# Editing a minibinder against a bacterial pyridoxamine 5'-phosphate oxidase family protein

This site posed a problem of mixed chemistry. A cluster of positively charged side chains lay near hydrophobic and aromatic ones, so a binder had to accommodate charge and cover nonpolar surface within one interface. The target was a bacterial pyridoxamine 5'-phosphate oxidase family protein, and the binder a helical miniprotein of 67 residues. All structures and binding effects here were computed rather than measured, and may be mistaken.

Target sequence: MAMKMGWLILAVGLLPQPAPSPAAIRSAAFDVMRAARYCTLITVDEDGQPQARIVDPLVSEAEGSIWIATNPLTRKVKEIQNHPRVSLMFFNEKAGEYVALRATARVVTSAAEKAARWKAEWQPFYQEQSRGSDFMLFELRPTRFEVSSPRHQLTNDPKTWRPVILDVK

Starting design: MTLEEQLLEVIREYKKENPDDTTKTAVIKRAREYVLENGIDMDAFEFTMMYLLETSEELENVPDDLD

In silico complex, binder last:
Amino acid sequence: MAMKMGWLILAVGLLPQPAPSPAAIRSAAFDVMRAARYCTLITVDEDGQPQARIVDPLVSEAEGSIWIATNPLTRKVKEIQNHPRVSLMFFNEKAGEYVALRATARVVTSAAEKAARWKAEWQPFYQEQSRGSDFMLFELRPTRFEVSSPRHQLTNDPKTWRPVILDVK
Amino acid sequence: MTLEEQLLEVIREYKKENPDDTTKTAVIKRAREYVLENGIDMDAFEFTMMYLLETSEELENVPDDLD
Repeated sequence: MAMKMGWLILAVGLLPQPAPSPAAIRSAAFDVMRAARYCTLITVDEDGQPQARIVDPLVSEAEGSIWIATNPLTRKVKEIQNHPRVSLMFFNEKAGEYVALRATARVVTSAAEKAARWKAEWQPFYQEQSRGSDFMLFELRPTRFEVSSPRHQLTNDPKTWRPVILDVK
Repeated sequence: MTLEEQLLEVIREYKKENPDDTTKTAVIKRAREYVLENGIDMDAFEFTMMYLLETSEELENVPDDLD
């Protein structure tokens, strides 16, 4: 009697956890991206070579997008305009978490949209804020999230080491 | 000389020449001009200035913009 009850309690404790919902994965991914502060933006140049640099993104879960401000004279601008599929890496060493993101970029041309997507941390680079000719804004729409975050209980597959994956649309 | 060291020199010279008018935006504008004049990579400039804004004592008490 007690042995059967003990085994049953133990068996219940060993049941697999339900798979996280797409909404839970997306919410965790945006939380990881916000916590990272900076990210690596990876573009493809005219020779097909991946190029990487650090950027300071505006991350909006509510809008489902990431926004990058940069100067039009940077190499990333020509690279994105010629090849709008980009990758991003958000890494937080202290939390032991990351998001590898695939996204598609578009240039934001509307003055109202540019003003609405302003990040205070960008001010030292842009004396006229979003109104200056030195301010170019890209919207990066996610197409795939690859997430590893122990604090969100999204851990890599123990056999394959693959992160949790969410494809969008 | 590294890009970080070059930009620090630009910052120091700007502060010396503009003791009453030094702001982060003005320093970054001057540093950008230096980078363009010397054919230095603008992606490298953007990162290096981001790093200096976070870490450099030269910018610690510099206001963001003019009143």

The target presented R53, R75 and K76 as its basic cluster, Y38, I54 and V55 as one largely nonpolar patch, and P124 and F125 as another. The binder met them with its second and third helices and the loop between. Each candidate was made from the running best, initially the starting design, and compared with it.

## Candidate 1: T23D and D43K

Binder T23, in a loop, had no steady target contact. D43, on helix 3, formed salt bridges with the target's R53, R75 and K76. With both edited, the candidate was expected to be a much weaker binder and was dropped. Its pose was too uncertain to read. Lysine facing three positive side chains probably turned attraction into repulsion, although T23D may have contributed.

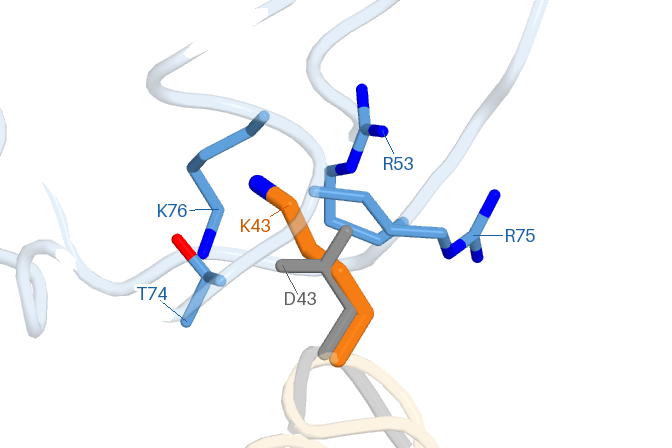
D43K, laid onto the earlier design's pose, with target R53, T74, R75 and K76; the old side chain is gray, the new one orange and the target's residues blue. Throughout, dashed lines are the polar contacts of just the one model drawn; the discussion ignores those that don't recur across predictions.

## Candidate 2: R32Q and E46Q

On helix 2, binder R32 hydrogen-bonded to the backbone of target F125. On helix 3, E46 hydrogen-bonded to target T70 and the N71 backbone, lay against T70 and T74, and formed a salt bridge with K76. The pair gave a predicted loss, with no reliable binding geometry, and was discarded. Glutamine keeps glutamate's shape but not its charge, and is shorter than arginine, so either edit could have cost a polar link.

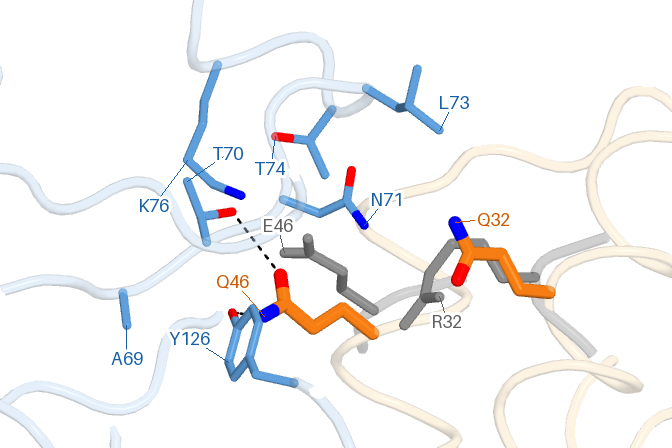
E46Q and R32Q with target A69, T70, N71, L73, T74, K76 and Y126.

## Candidate 3: D41L and F47W

Binder D41, in the loop before helix 3, paired with target R75 through a salt bridge, while F47 on that helix rested against target I54. A large predicted loss ruled the candidate out, and the model could not place it with confidence. Leucine cannot pair with arginine's charge, and tryptophan may have been too bulky, but the two effects were not separated.

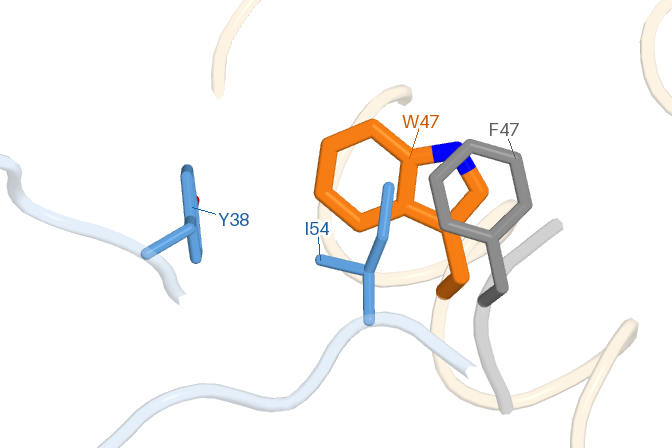
F47W with target Y38 and I54.

## Candidate 4: K24L and D41N

Binder K24, on helix 2, only grazed target P124, and D41 held the salt bridge to R75. This candidate was expected to be a far weaker binder, so neither edit was kept. No dependable pose emerged. Asparagine is nearly the size of aspartate but neutral, and two losses involving D41 suggested that its charge mattered, though both included a second edit.

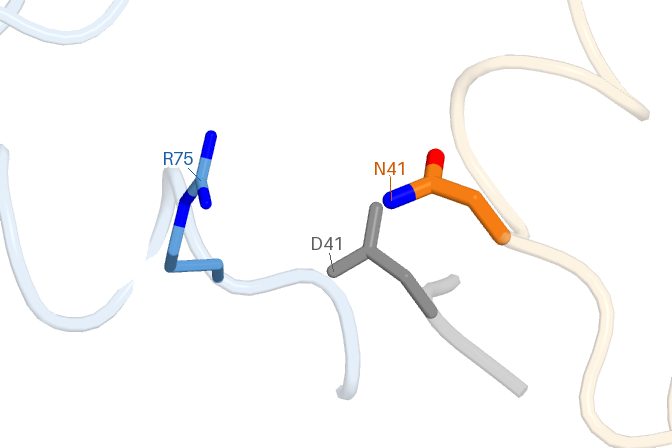
D41N with target R75.

## Candidate 5: R32L and E46R

These edits replaced the binder's R32, which reached the backbone of target F125, and E46, which engaged target T70, N71, T74 and K76. The result was a large predicted loss, and the starting design stayed. Contacts could not be assigned reliably. Leucine's side chain cannot donate a hydrogen bond, and arginine would bring positive charge toward K76, so both edits were plausible causes.

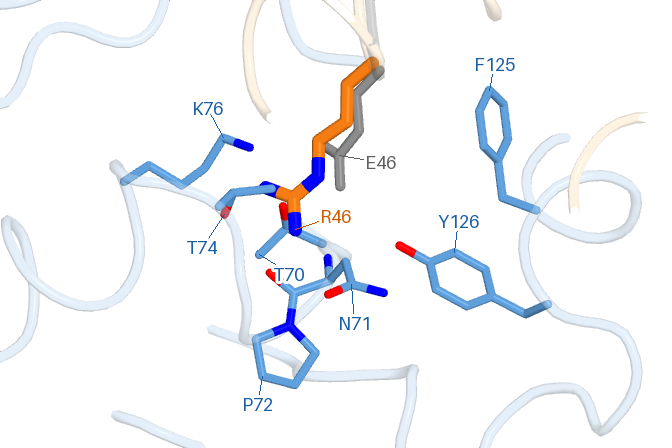
E46R, laid onto the earlier design's pose, with target T70, N71, P72, T74, K76, F125 and Y126.

## Candidate 6: E46D

This edit shortened binder E46 by one methylene while keeping the carboxylate that had met target T70, N71 and K76. The candidate was expected to be a weaker binder and was set aside. Although its pose was uncertain, the single edit showed that negative charge alone was insufficient in the prediction. Glutamate's reach was probably needed to satisfy several partners at once.

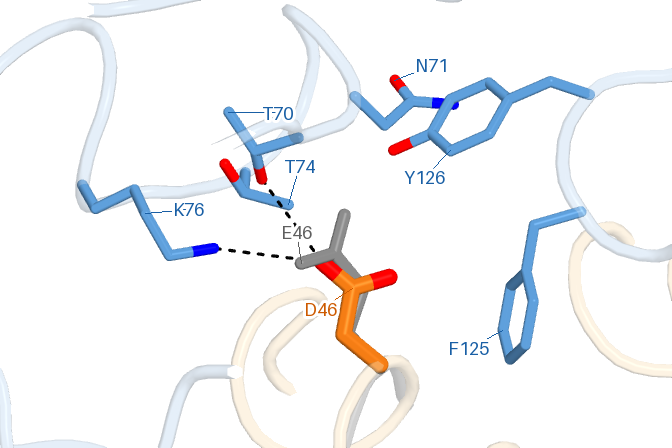
E46D with target T70, N71, T74, K76, F125 and Y126.

## Candidate 7: T25P and M42D

Binder T25, early in helix 2, sat against target P124 and Q127. M42, at the start of helix 3, lay on target N71 and T74. Together the edits brought a predicted loss and were not retained. The docking was unresolved. Aspartate may have suited a packing position poorly, especially between the binder's acidic D41 and D43, but the proline's share was unknown.

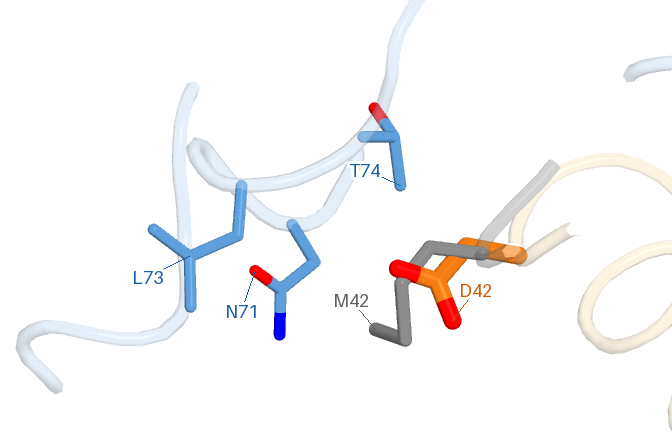
M42D with target N71, L73 and T74.

## Candidate 8: F47Y and M49H

Both positions lay on binder helix 3, where F47 touched target I54 and M49 touched target F125. The candidate was expected to be a much weaker binder and was rejected. It had no trustworthy pose. Histidine is more polar and less flexible than methionine and may have fitted F125 badly, although the tyrosine's added hydroxyl could not be excluded as a cause.

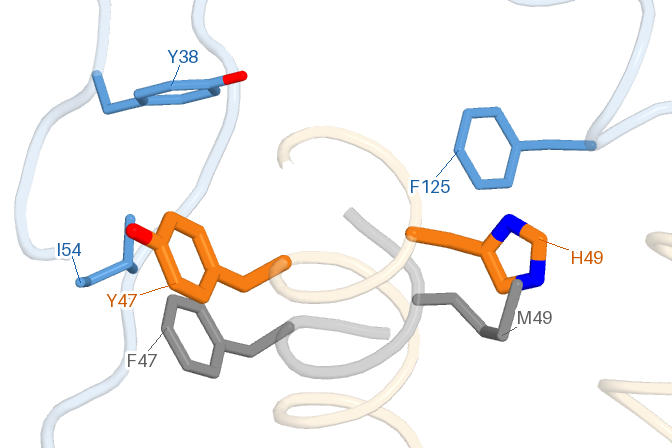
F47Y and M49H with target Y38, I54 and F125.

## Candidate 9: E54D

Binder E54, toward the end of helix 3, formed a salt bridge with target R37 and a hydrogen bond with target Y38. Shortening it left predicted binding about the same, and the starting design remained the running best. Aspartate kept both interactions, which suggested that the geometry here was more forgiving than at binder position 46.

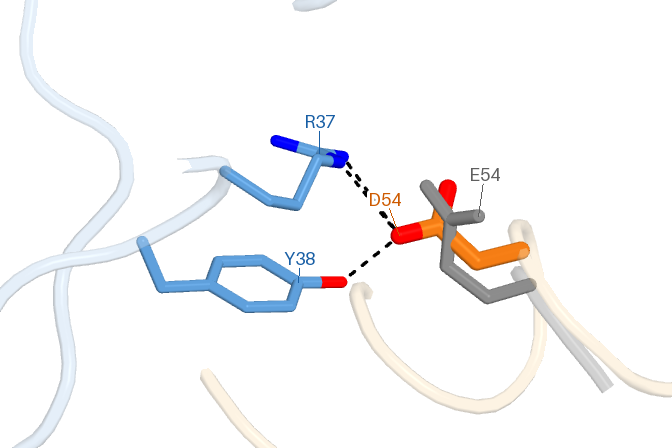
E54D with target R37 and Y38.

## Candidate 10: T25L and M42L

Leucine replaced both binder T25, which touched target P124 and Q127, and M42, which touched target N71 and T74. This candidate was expected to be a stronger binder and became the running best. L25 kept the same partners, while L42 added target L73. Elsewhere in the binder, F47 picked up target Y38 and L36 lost its contact with L73. Leucine offers more nonpolar surface than threonine, favors helices, and is less flexible than methionine, so either edit could have helped.

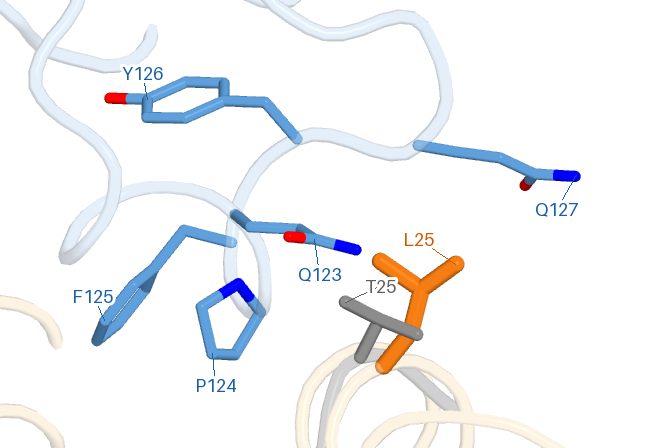
T25L with target Q123, P124, F125, Y126 and Q127.

## Candidate 11: E54D

On the design carrying both leucines, binder E54 still engaged target R37 and Y38, and was again changed to aspartate. There was no appreciable predicted change, so glutamate stayed. The salt bridge and hydrogen bond both survived, indicating that either acid could serve in both backgrounds.

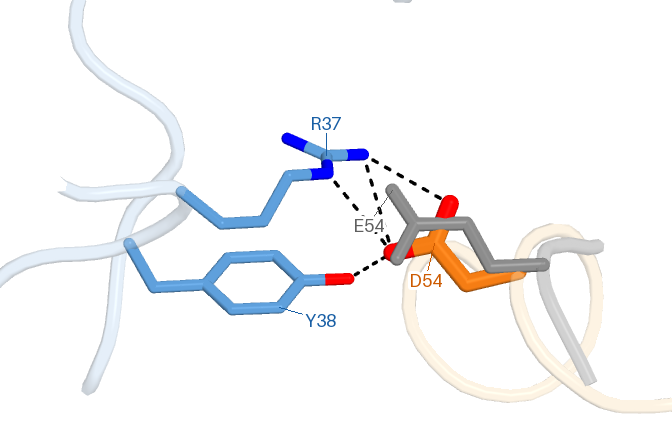
E54D with target R37 and Y38.

## Candidate 12: V35A and L36I

Neither V35 nor L36, on binder helix 2, had a steady target contact in the running best. Editing them produced a predicted gain, and both edits were carried forward. A35 remained clear of the target, and I36 only brushed target L73. These contacts did not explain the result, which may have reflected packing within the binder.

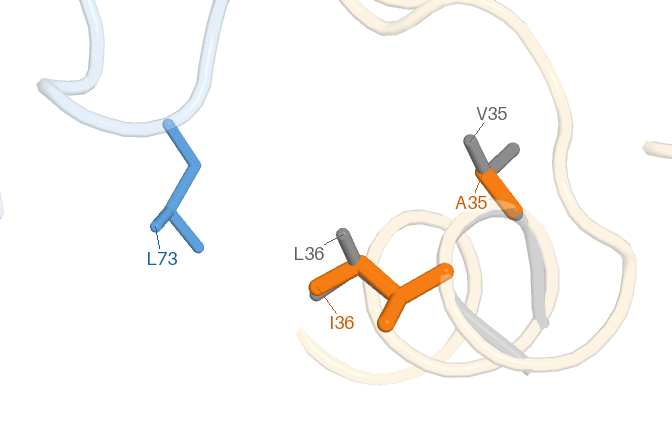
L36I and V35A with target L73.

## Candidate 13: L25P and F47Y

Binder L25 lay on target P124 and Q127, and F47 on target Y38 and I54. The candidate was expected to bind about as well as the running best and was not adopted. P25 kept both partners, while Y47 retained I54 but lost Y38. Binder M50 gained contact with target I54, and binder D64 with target Q123.

Proline is often tolerated near the beginning of a helix. This result shifted suspicion toward M42D and M49H in candidates 7 and 8, although the background had changed and the present edits might have offset each other.

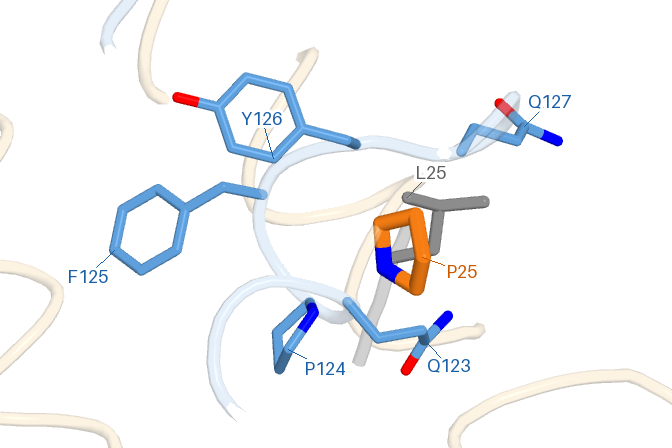
L25P with target Q123, P124, F125, Y126 and Q127.

## Candidate 14: E46R

Arginine was now introduced alone at binder E46, which still bonded to target T70, N71 and K76. The predicted loss was large, and glutamate was retained. No convincing pose was found, but this time the effect belonged to one edit. Arginine probably repelled K76 and could not accept the hydrogen bonds that the carboxylate had. With the glutamine and aspartate candidates, this pointed to a need for both charge and length.

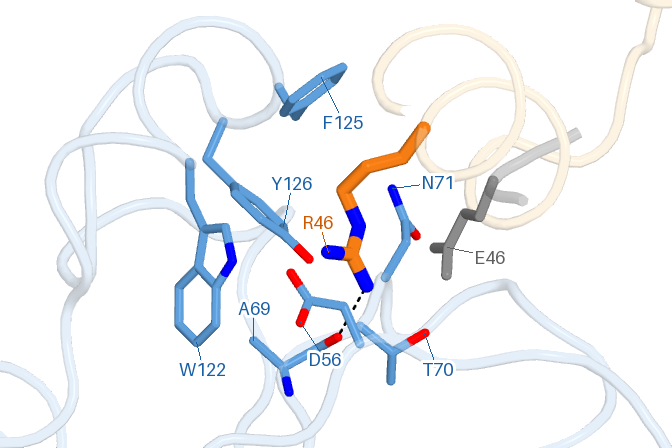
E46R with target D56, A69, T70, N71, W122, F125 and Y126.

## Candidate 15: I28V and V62I

Binder I28, on helix 2, sat against target P124 and F125, whereas V62, in the C-terminal loop, had no steady target contact. The pair was expected to make a stronger binder and entered the running best. V28 kept both partners, and I62 gained none. The contacts offered no explanation, and neither edit could be credited alone.

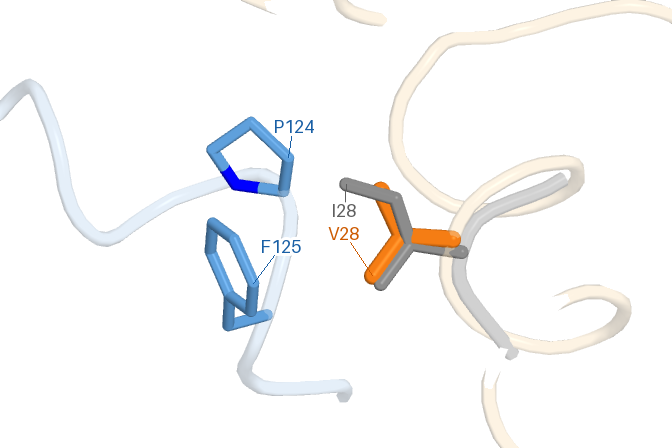
I28V with target P124 and F125.

## Candidate 16: F47Q

Binder F47 had rested against target Y38 and I54. Replacing its ring with a polar amide gave a predicted gain, and the edit was kept. Q47 lay against target R53 and hydrogen-bonded to the I54 backbone. Binder M50 gained contacts with target I54 and V55, while binder D43 came close to the like-charged target E79.

The edge of a strand can expose backbone groups that a phenyl ring cannot satisfy. Glutamine probably supplied such a partner while leaving the nonpolar side chains to M50. Tyrosine and tryptophan, with their polar groups fixed on bulky rings, may have lacked the geometry to do so.

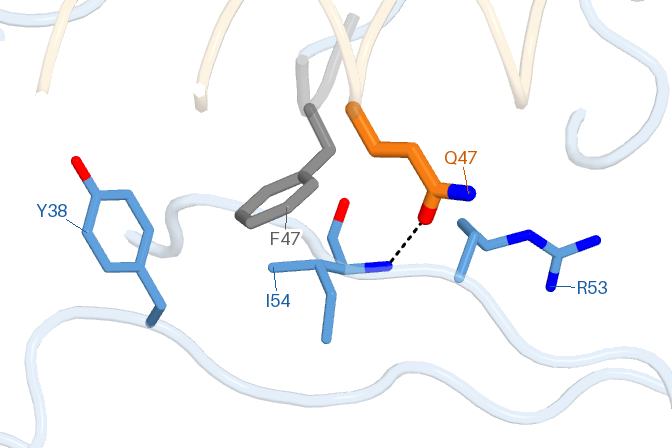
F47Q with target Y38, R53 and I54.

## What the target wanted from a binder

Candidate 16 was the best design overall. It carried T25L, I28V, V35A, L36I, M42L, F47Q and V62I, had a confidently modelled interface, and was expected to be a much stronger binder than the start.

Final design: MTLEEQLLEVIREYKKENPDDTTKLAVVKRAREYAIENGIDLDAFEQTMMYLLETSEELENIPDDLD

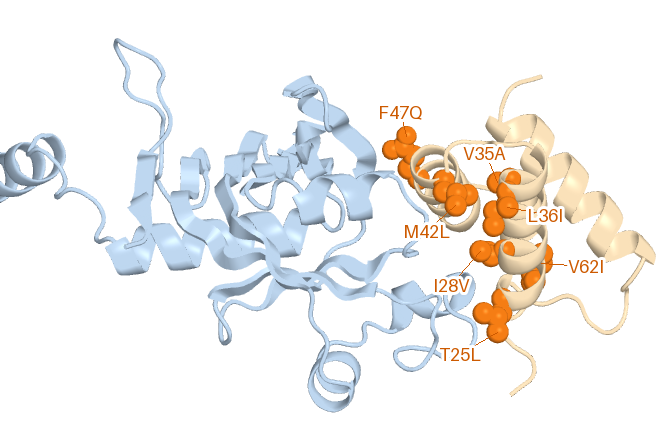
The whole final complex, with the target pale blue, the binder pale orange and side chains that differ from the start as orange spheres.

The predictions favored an acidic core on the binder: D41 facing target R75, D43 among R53, R75 and K76, and E46 linking T70, N71 and K76. The evidence was firmest for E46, where shortening and charge reversal each brought a predicted loss alone. Binder position 54 accepted either acid, and in the final model kept its bond to target Y38 but not the salt bridge to R37.

Around this core, the favored designs used aliphatic side chains. Binder L25, V28, M49 and L53 covered the target's P124 and F125 patch, L42 met L73 and T74, and M50 covered Y38, I54 and V55. M50 and L53 were never edited, so their roles rested on contacts alone. Two polar binder residues reached the target's backbone: R32 at F125, never tested alone, and Q47 at I54, preferred over phenylalanine.

The predictions argued against neutralizing or reversing the core acids and against shortening E46. More tentatively, they disfavored charged or polar replacements at binder positions 42 and 49, and a larger ring at position 47.